# Interface edits in a minibinder against proteic killer suppression protein

The surface of proteic killer suppression protein covered by this 94-residue minibinder comprised a largely helical hydrophobic patch, bordered by basic side chains, and an adjoining stretch of strand and loop. All structures and binding outcomes described here were computed, not measured.

Target sequence: MEIVFKNQELEDIFRTGKETGKPRYGQVIVKAFVKTVIILKRAPNTMLLTKLRSLHFEALKHDLKGYHSVRVNDQYRLVFKVVKKGLKVRIMVETIEIYSLEDYH

Starting binder sequence: SNNISEEELFDKILAAILKKLGLKAKDWDDGVLKYMEARPYLTEEGTLRLVKAAYDVMKEEGVSEKRKVKNLYMFFGLTPEFAKELIAEYDANN

This is the structural model for those sequences.
């Protein structure tokens, strides 16, 4: 899928593989985040994501209605929107808009 | 017939795809991840070979066109129109 970052800090972390300045997440979470975004990039669509049991792909409710999440690990989830931006002649294109990485205890 | 479960059909299609790629899975999620990791390196021709392998599984199981179209979207992102074209072409050649 195509990835668009709505969060500059997360985009910078993904591009470099590391945090700049004071660590917010730590190296373990940063590695897990990068790995998770790569999974989203490589998936053909969100329907196949529903088959990754450990990913826990789900629609969010209440004040986050219209967002989805996947687990990065046992502590953090990646929060994003799924947008269909266009139809190529033979392939449906889905875009993931990444908004936040949250501790979801 | 349409008797095969969605879960069993998914497993059989994924197994056929991984076999064409020369890959083995340790568990369910490992198989899905290995397919996703291989996707950026597939040519159009390589992808169409996997589409044919998926079609062959679905033909053997006797699933409906609707389920064939759904699974071709799920694994390959094909539009319904293109999936139906490929199904009709493969049906005519078998």
């Amino acid at each position: 899928m195509e990835i668009v970052f709505k969060n500059q800090e997360l985009e910078d972390i993904f591009r470099t593989g590391k945090e700049t300045g004071k660590p917010r997440y730590g190296q373990v979470i940063v590695k897990a985040f990068v790995k998770t975004v790569i999974i989203l990039k490589r998936a053909p669509n969100t329907m196949l994501l529903t088959k990754l049991r450990s990913l826990h792909f789900e629609a969010l409710k209440h004040d986050l209605k219209g967002y989805h999440s996947v687990r990065v690990n046992d502590q953090y989830r990646l929060v994003f929107k799924v947008v269909k931006k266009g139809l190529k002649v033979r392939i449906m294109v889905e875009t993931i808009e990444i908004y936040s990485l949250e501790d979801y205890h | 017939s349409n008797n095969i479960s969605e879960e069993e059909l998914f497993d059989k299609i994924l197994a056929a795809i991984l076999k064409k790629l020369g890959l083995k899975a340790k568990d369910w999620d490992d198989g899905v991840l290995k397919y996703m990791e291989a996707r950026p390196y597939l040519t159009e021709e390589g992808t169409l070979r996997l589409v044919k392998a998926a079609y062959d599984v679905m033909k053997e199981e006797g699933v409906s066109e609707k389920r064939k179209v759904k699974n071709l979207y799920m694994f390959f992102g094909l539009t319904p129109e293109f999936a139906k074209e490929l199904i009709a072409e493969y049906d005519a050649n078998n």

Binder helix 2 lay across target Leu48 and Leu52, while helix 4 and the following loop reached target Met47 and Arg90 to Met92. Each binder mutant was compared with the baseline, the best design up to that point.

## 1. V32I

With V32I, the binder was predicted to bind more tightly. In helix 2, Val32 had rested against target Leu48 and Leu52. Isoleucine kept both contacts and also reached target Lys51, suggesting that its extra carbon covered the patch more fully. The edit was carried forward.

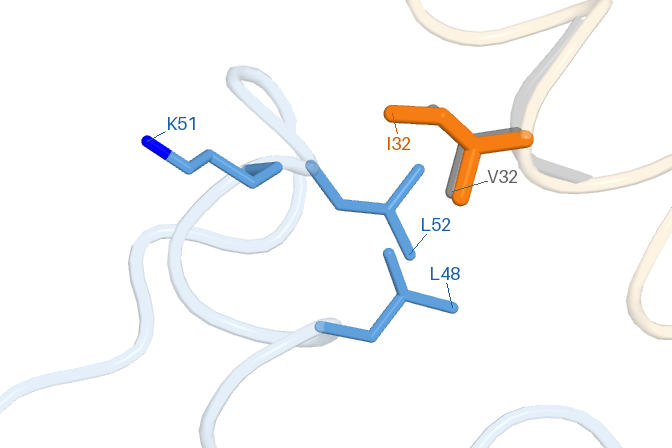
V32I beside target Leu48, Lys51 and Leu52, with the old side chain gray, the new one orange and target residues blue. Here and below, any dashes link polar atoms that lie close in one sampled model; some don't hold up in repeat predictions, and the text doesn't count them.

## 2. T79E

The edit T79E was made, and the computed outcome for binding was a decline. This loop position kept its backbone hydrogen bond to target Arg90 and exchanged contact with target Ile91 for Leu87 and Met92. Binder Glu79 and Glu85 both formed salt bridges to that arginine, so the contacts did not readily explain the decline. Thr79 was retained.

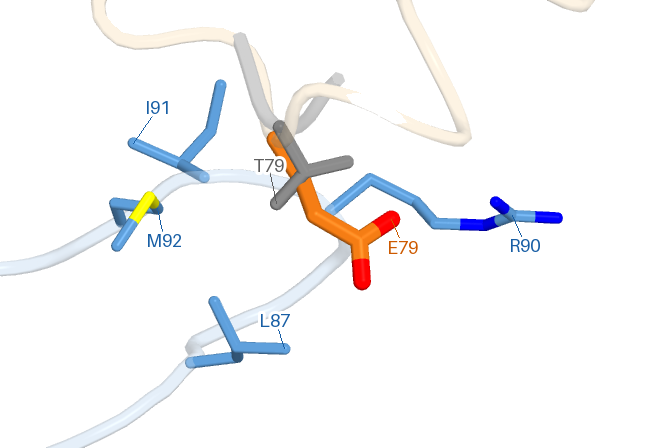
T79E with target Leu87, Arg90, Ile91 and Met92.

## 3. D29Q/R39V

With D29Q/R39V, the design ranked far below the baseline in predicted binding. In helix 2, Asp29 had hydrogen-bonded to target Ser54 and the backbone of Arg53 and Ser54, whereas glutamine only grazed that region. Val39 lost the arginine's contacts with target Arg42 and Pro44, and binder Trp28 lost its hydrogen bond to target Lys51. The missing polar anchors probably mattered, although the edits' shares could not be separated. Neither was kept.

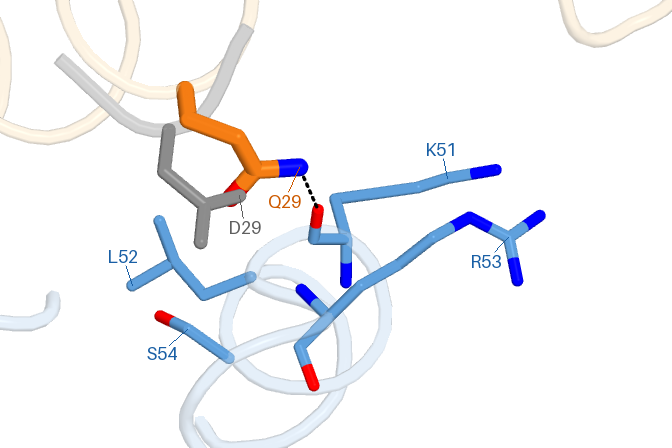
D29Q with target Lys51, Leu52, Arg53 and Ser54.

## 4. I32E

The predicted effect of I32E was weaker binding. Glutamate touched target Leu52 but no longer Leu48 or Lys51, and the hydrogen bond from binder Trp28 again disappeared. A carboxylate is costly to strip of water and probably suited this leucine-rich surface poorly. Ile32 stayed.

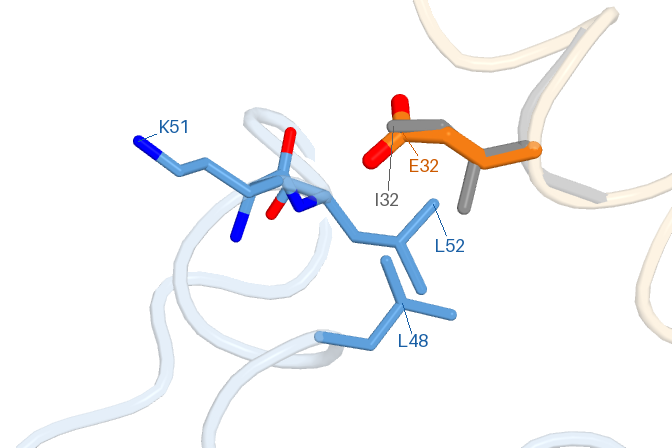
I32E with target Leu48, Lys51 and Leu52.

## 5. F10E

With F10E, the modelled binder appeared to bind about as tightly as the baseline. Phe10, in helix 1, had lain against target Leu48 and Lys51. Glutamate gave up the leucine but formed a salt bridge with the lysine, while binder Phe75 picked up the leucine contact. These changes may have offset one another, and the edit was not adopted.

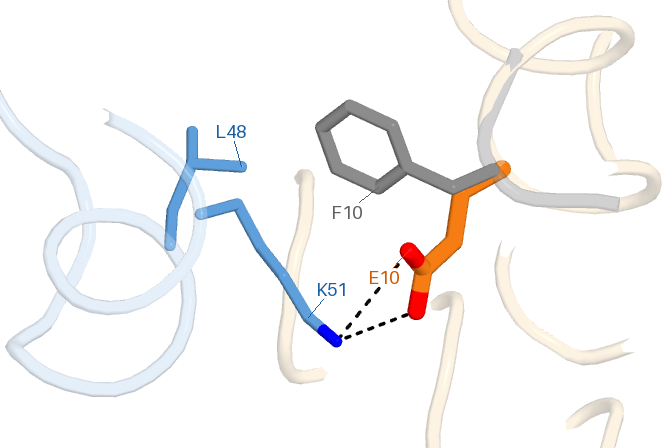
F10E with target Leu48 and Lys51.

## 6. N71T/T79I

The pair N71T/T79I was introduced, and predicted binding declined sharply. Neither residue at position 71, in helix 4, touched the target consistently. Ile79 preserved the threonine's contacts and added target Met92, while binder Glu85 gained a salt bridge to target Arg90. The contacts did not account for the result, and neither edit was tested alone. Both were discarded.

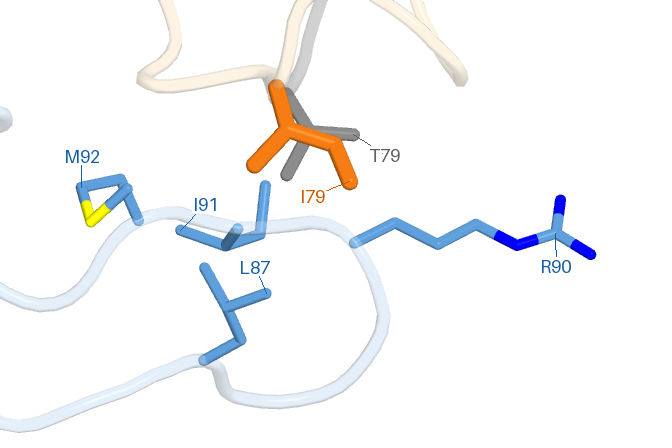
T79I with target Leu87, Arg90, Ile91 and Met92.

## 7. Y73W

With Y73W, the design fell below the baseline in computed binding. Tryptophan maintained this helix 4 position's backbone hydrogen bond to target Asn45 and its packing against Asn45, Met47 and Met92. It lacked the tyrosine's hydrogen bond to target Glu94, which suggested that the hydroxyl was worth more than a larger ring. Tyr73 was retained.

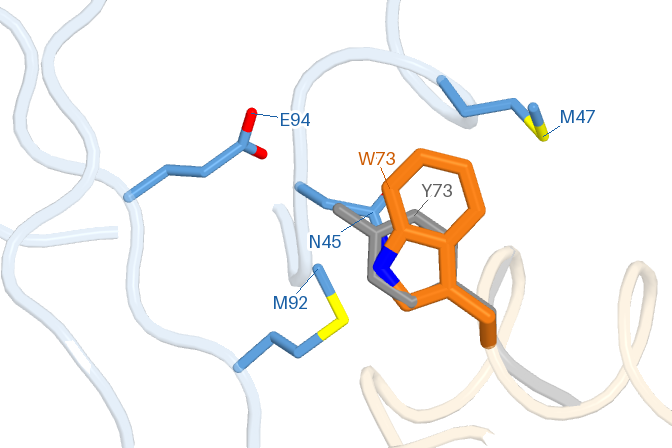
Y73W with target Asn45, Met47, Met92 and Glu94.

## 8. M74G

M74G was expected to weaken binding. From helix 4, Met74 had covered target Met47, Leu48 and Lys51, whereas glycine made only glancing contact. Lost hydrophobic packing was a plausible cause, as was glycine's tendency to destabilize helices. The baseline was unchanged.

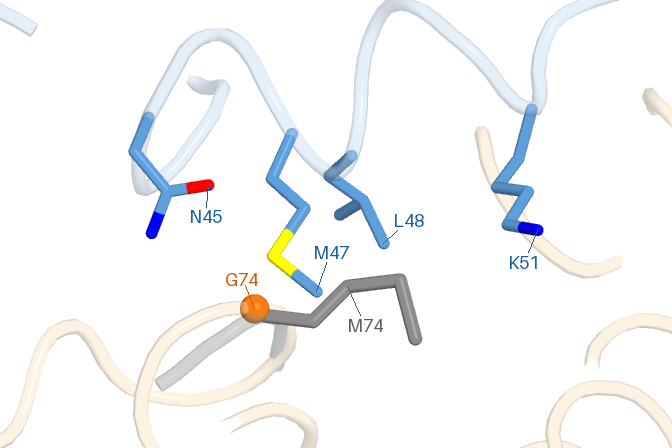
M74G with target Asn45, Met47, Leu48 and Lys51.

## 9. R39Q

With R39Q, the binder was predicted to bind much less tightly. Arg39 had hydrogen-bonded to the backbone of target Arg42 and leaned on Pro44, both of which the shorter glutamine scarcely reached. Arginine's length and hydrogen-bond donors therefore seemed important, consistent with the earlier double mutant carrying valine here. Arg39 stayed.

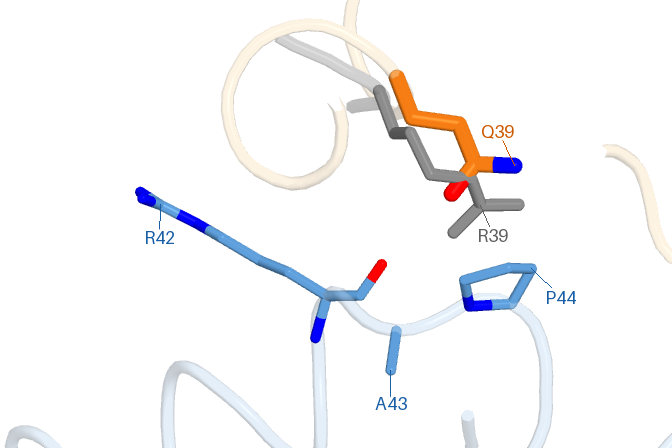
R39Q with target Arg42, Ala43 and Pro44.

## 10. M36L

The edit M36L was made, and the predicted outcome was improved binding. Met36, in helix 2, had contacted target Arg42, Ala43, Leu48 and Leu52. Leucine kept only the first two, while binder Thr79 gained contact with target Met92. The contacts offered no clear explanation, although the less flexible leucine may have cost less to fix in place. The edit joined V32I in the baseline.

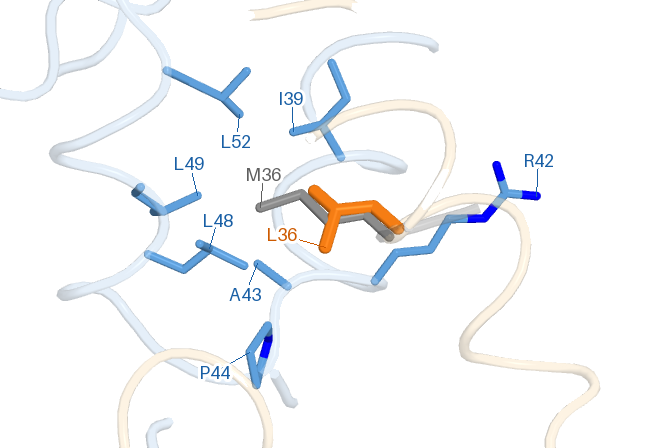
M36L with nearby target residues, including Arg42, Ala43, Leu48 and Leu52.

## 11. L78V

With L78V, predicted binding ranked alongside that of the baseline. Leucine and valine at this loop position both merely brushed target Arg90 and Ile91, so there was probably little to gain or lose. Leu78 was retained.

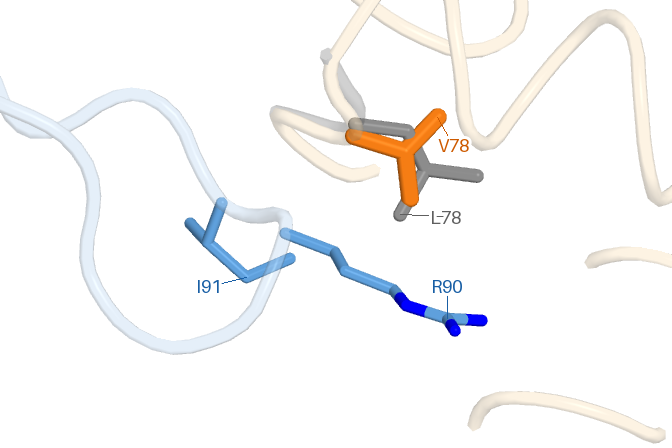
L78V with target Arg90 and Ile91.

## 12. W28D

W28D left computed binding about the same. Trp28, in helix 2, had hydrogen-bonded to the backbone of target Lys51 and rested on Arg53, whereas aspartate made no persistent contact. The tryptophan's interactions apparently contributed little net benefit. The edit was not carried forward.

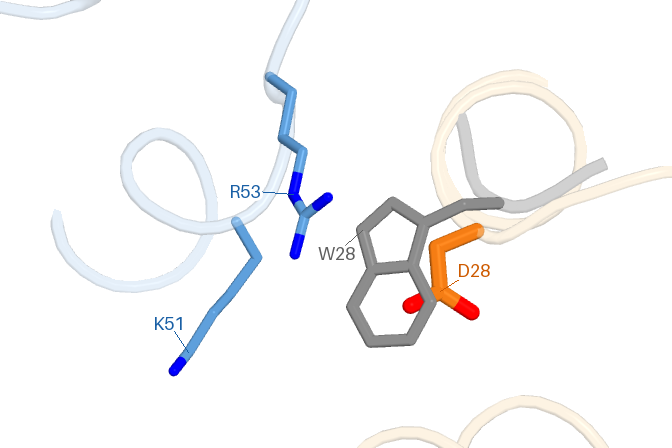
W28D with target Lys51 and Arg53.

## 13. G77V

With G77V, the modelled binder appeared to bind less tightly. The loop's backbone hydrogen bond with target Met92 survived, and valine added contacts with target Pro44 and Ile91. The cost may instead have been strain, since glycine permits backbone angles that a β-branched residue disfavors. Gly77 stayed.

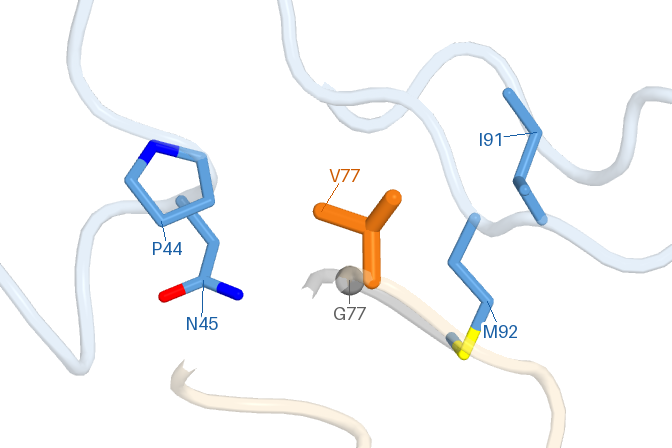
G77V with target Pro44, Asn45, Ile91 and Met92.

## 14. M74I

The edit M74I was introduced, with essentially no change in predicted binding. Isoleucine still covered target Met47 and Leu48, losing Lys51 but gaining a backbone hydrogen bond to Asn45. Together with the glycine mutant, this suggested that hydrophobic bulk mattered more than its exact shape. The baseline kept Met74.

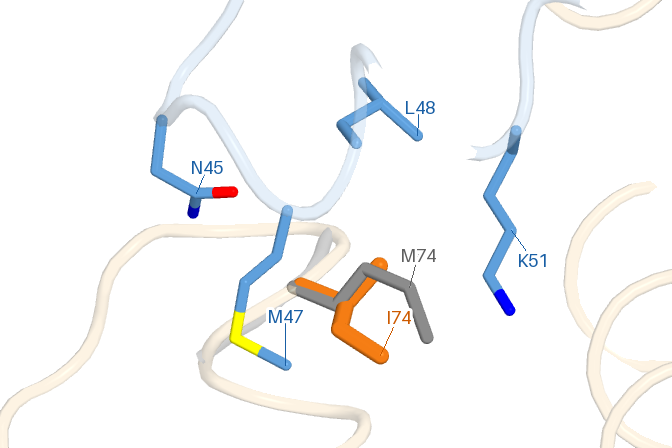
M74I with target Asn45, Met47, Leu48 and Lys51.

## 15. I32V/Y73F

With I32V/Y73F, the design was predicted to rank below the baseline. Val32 no longer reached target Lys51, and Phe73, lacking a hydroxyl, lost the hydrogen bond to target Glu94 while keeping its other contacts. Both losses agreed with earlier single mutants, but their shares here were unresolved. Neither edit was kept.

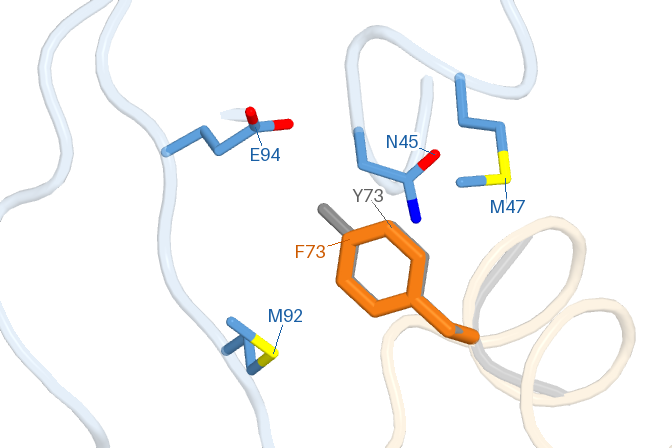
Y73F with target Asn45, Met47, Met92 and Glu94.

## 16. K20Y/F82Y

The computed effect of K20Y/F82Y was stronger binding. Position 20, in helix 1, had no lasting target contact before or after, and Tyr82, in helix 5, lay against target Arg90 as phenylalanine had. The contacts left the gain unexplained, and it could not be assigned to either edit. Both entered the baseline.

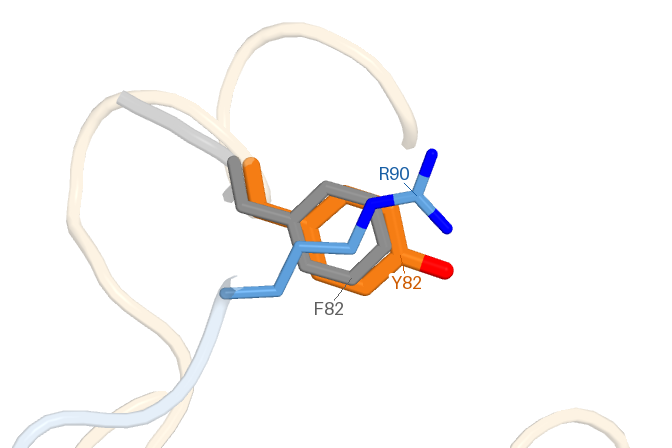
F82Y with target Arg90.

## 17. W28R

With W28R, the binder was predicted to bind about as tightly as before. Arginine lost the tryptophan's contacts and only skimmed target Lys51, while binder Glu7 moved its salt bridge from target Arg53 to Lys51. Position 28 thus appeared to tolerate either charge. The edit was not adopted.

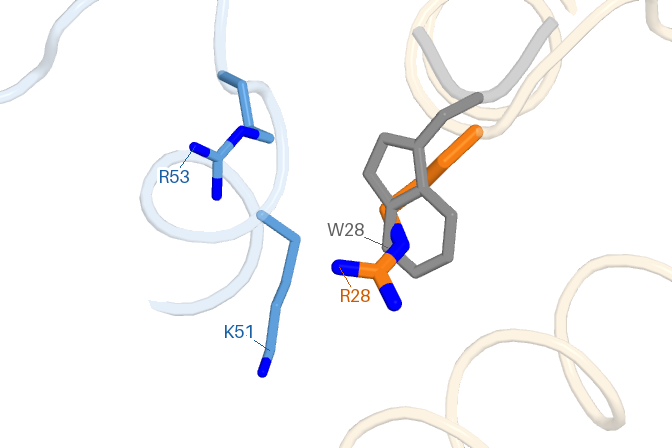
W28R with target Lys51 and Arg53.

## Final design and interface preferences

The best design carried K20Y/V32I/M36L/F82Y. It ranked far above the start in predicted binding, and its interface was modelled with confidence.

Final binder sequence: SNNISEEELFDKILAAILKYLGLKAKDWDDGILKYLEARPYLTEEGTLRLVKAAYDVMKEEGVSEKRKVKNLYMFFGLTPEYAKELIAEYDANN

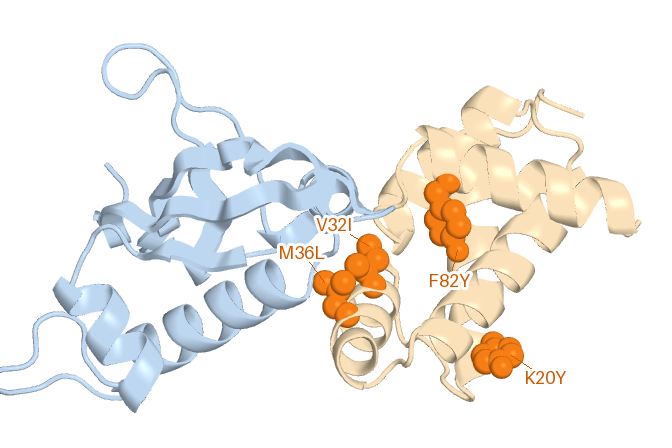
The final complex, with the target pale blue, the binder pale orange and side chains that differ from the start as orange spheres.

Over the target's hydrophobic patch and its rim, the predictions favored nonpolar binder side chains: isoleucine at 32, leucine over methionine at 36, and methionine or isoleucine at 74. Around these they favored specific hydrogen bonds, from binder Arg39 to the backbone of target Arg42 and from binder Tyr73 to target Glu94. Binder Asp29 probably served a similar role, although it was never edited alone.

Along target Arg90 to Met92, the predictions preferred Gly77 and Thr79 in the binder loop that paired with the target backbone. Binder Tyr20 and Tyr82 were supported only as a pair, while positions 10, 28 and 78 tolerated the replacements tried.

The binder edits to avoid, on this computed evidence, were an acid at 32, shorter side chains at 39, loss of the hydroxyl at 73, glycine at 74, and larger residues at 77 or 79, even where they added contacts.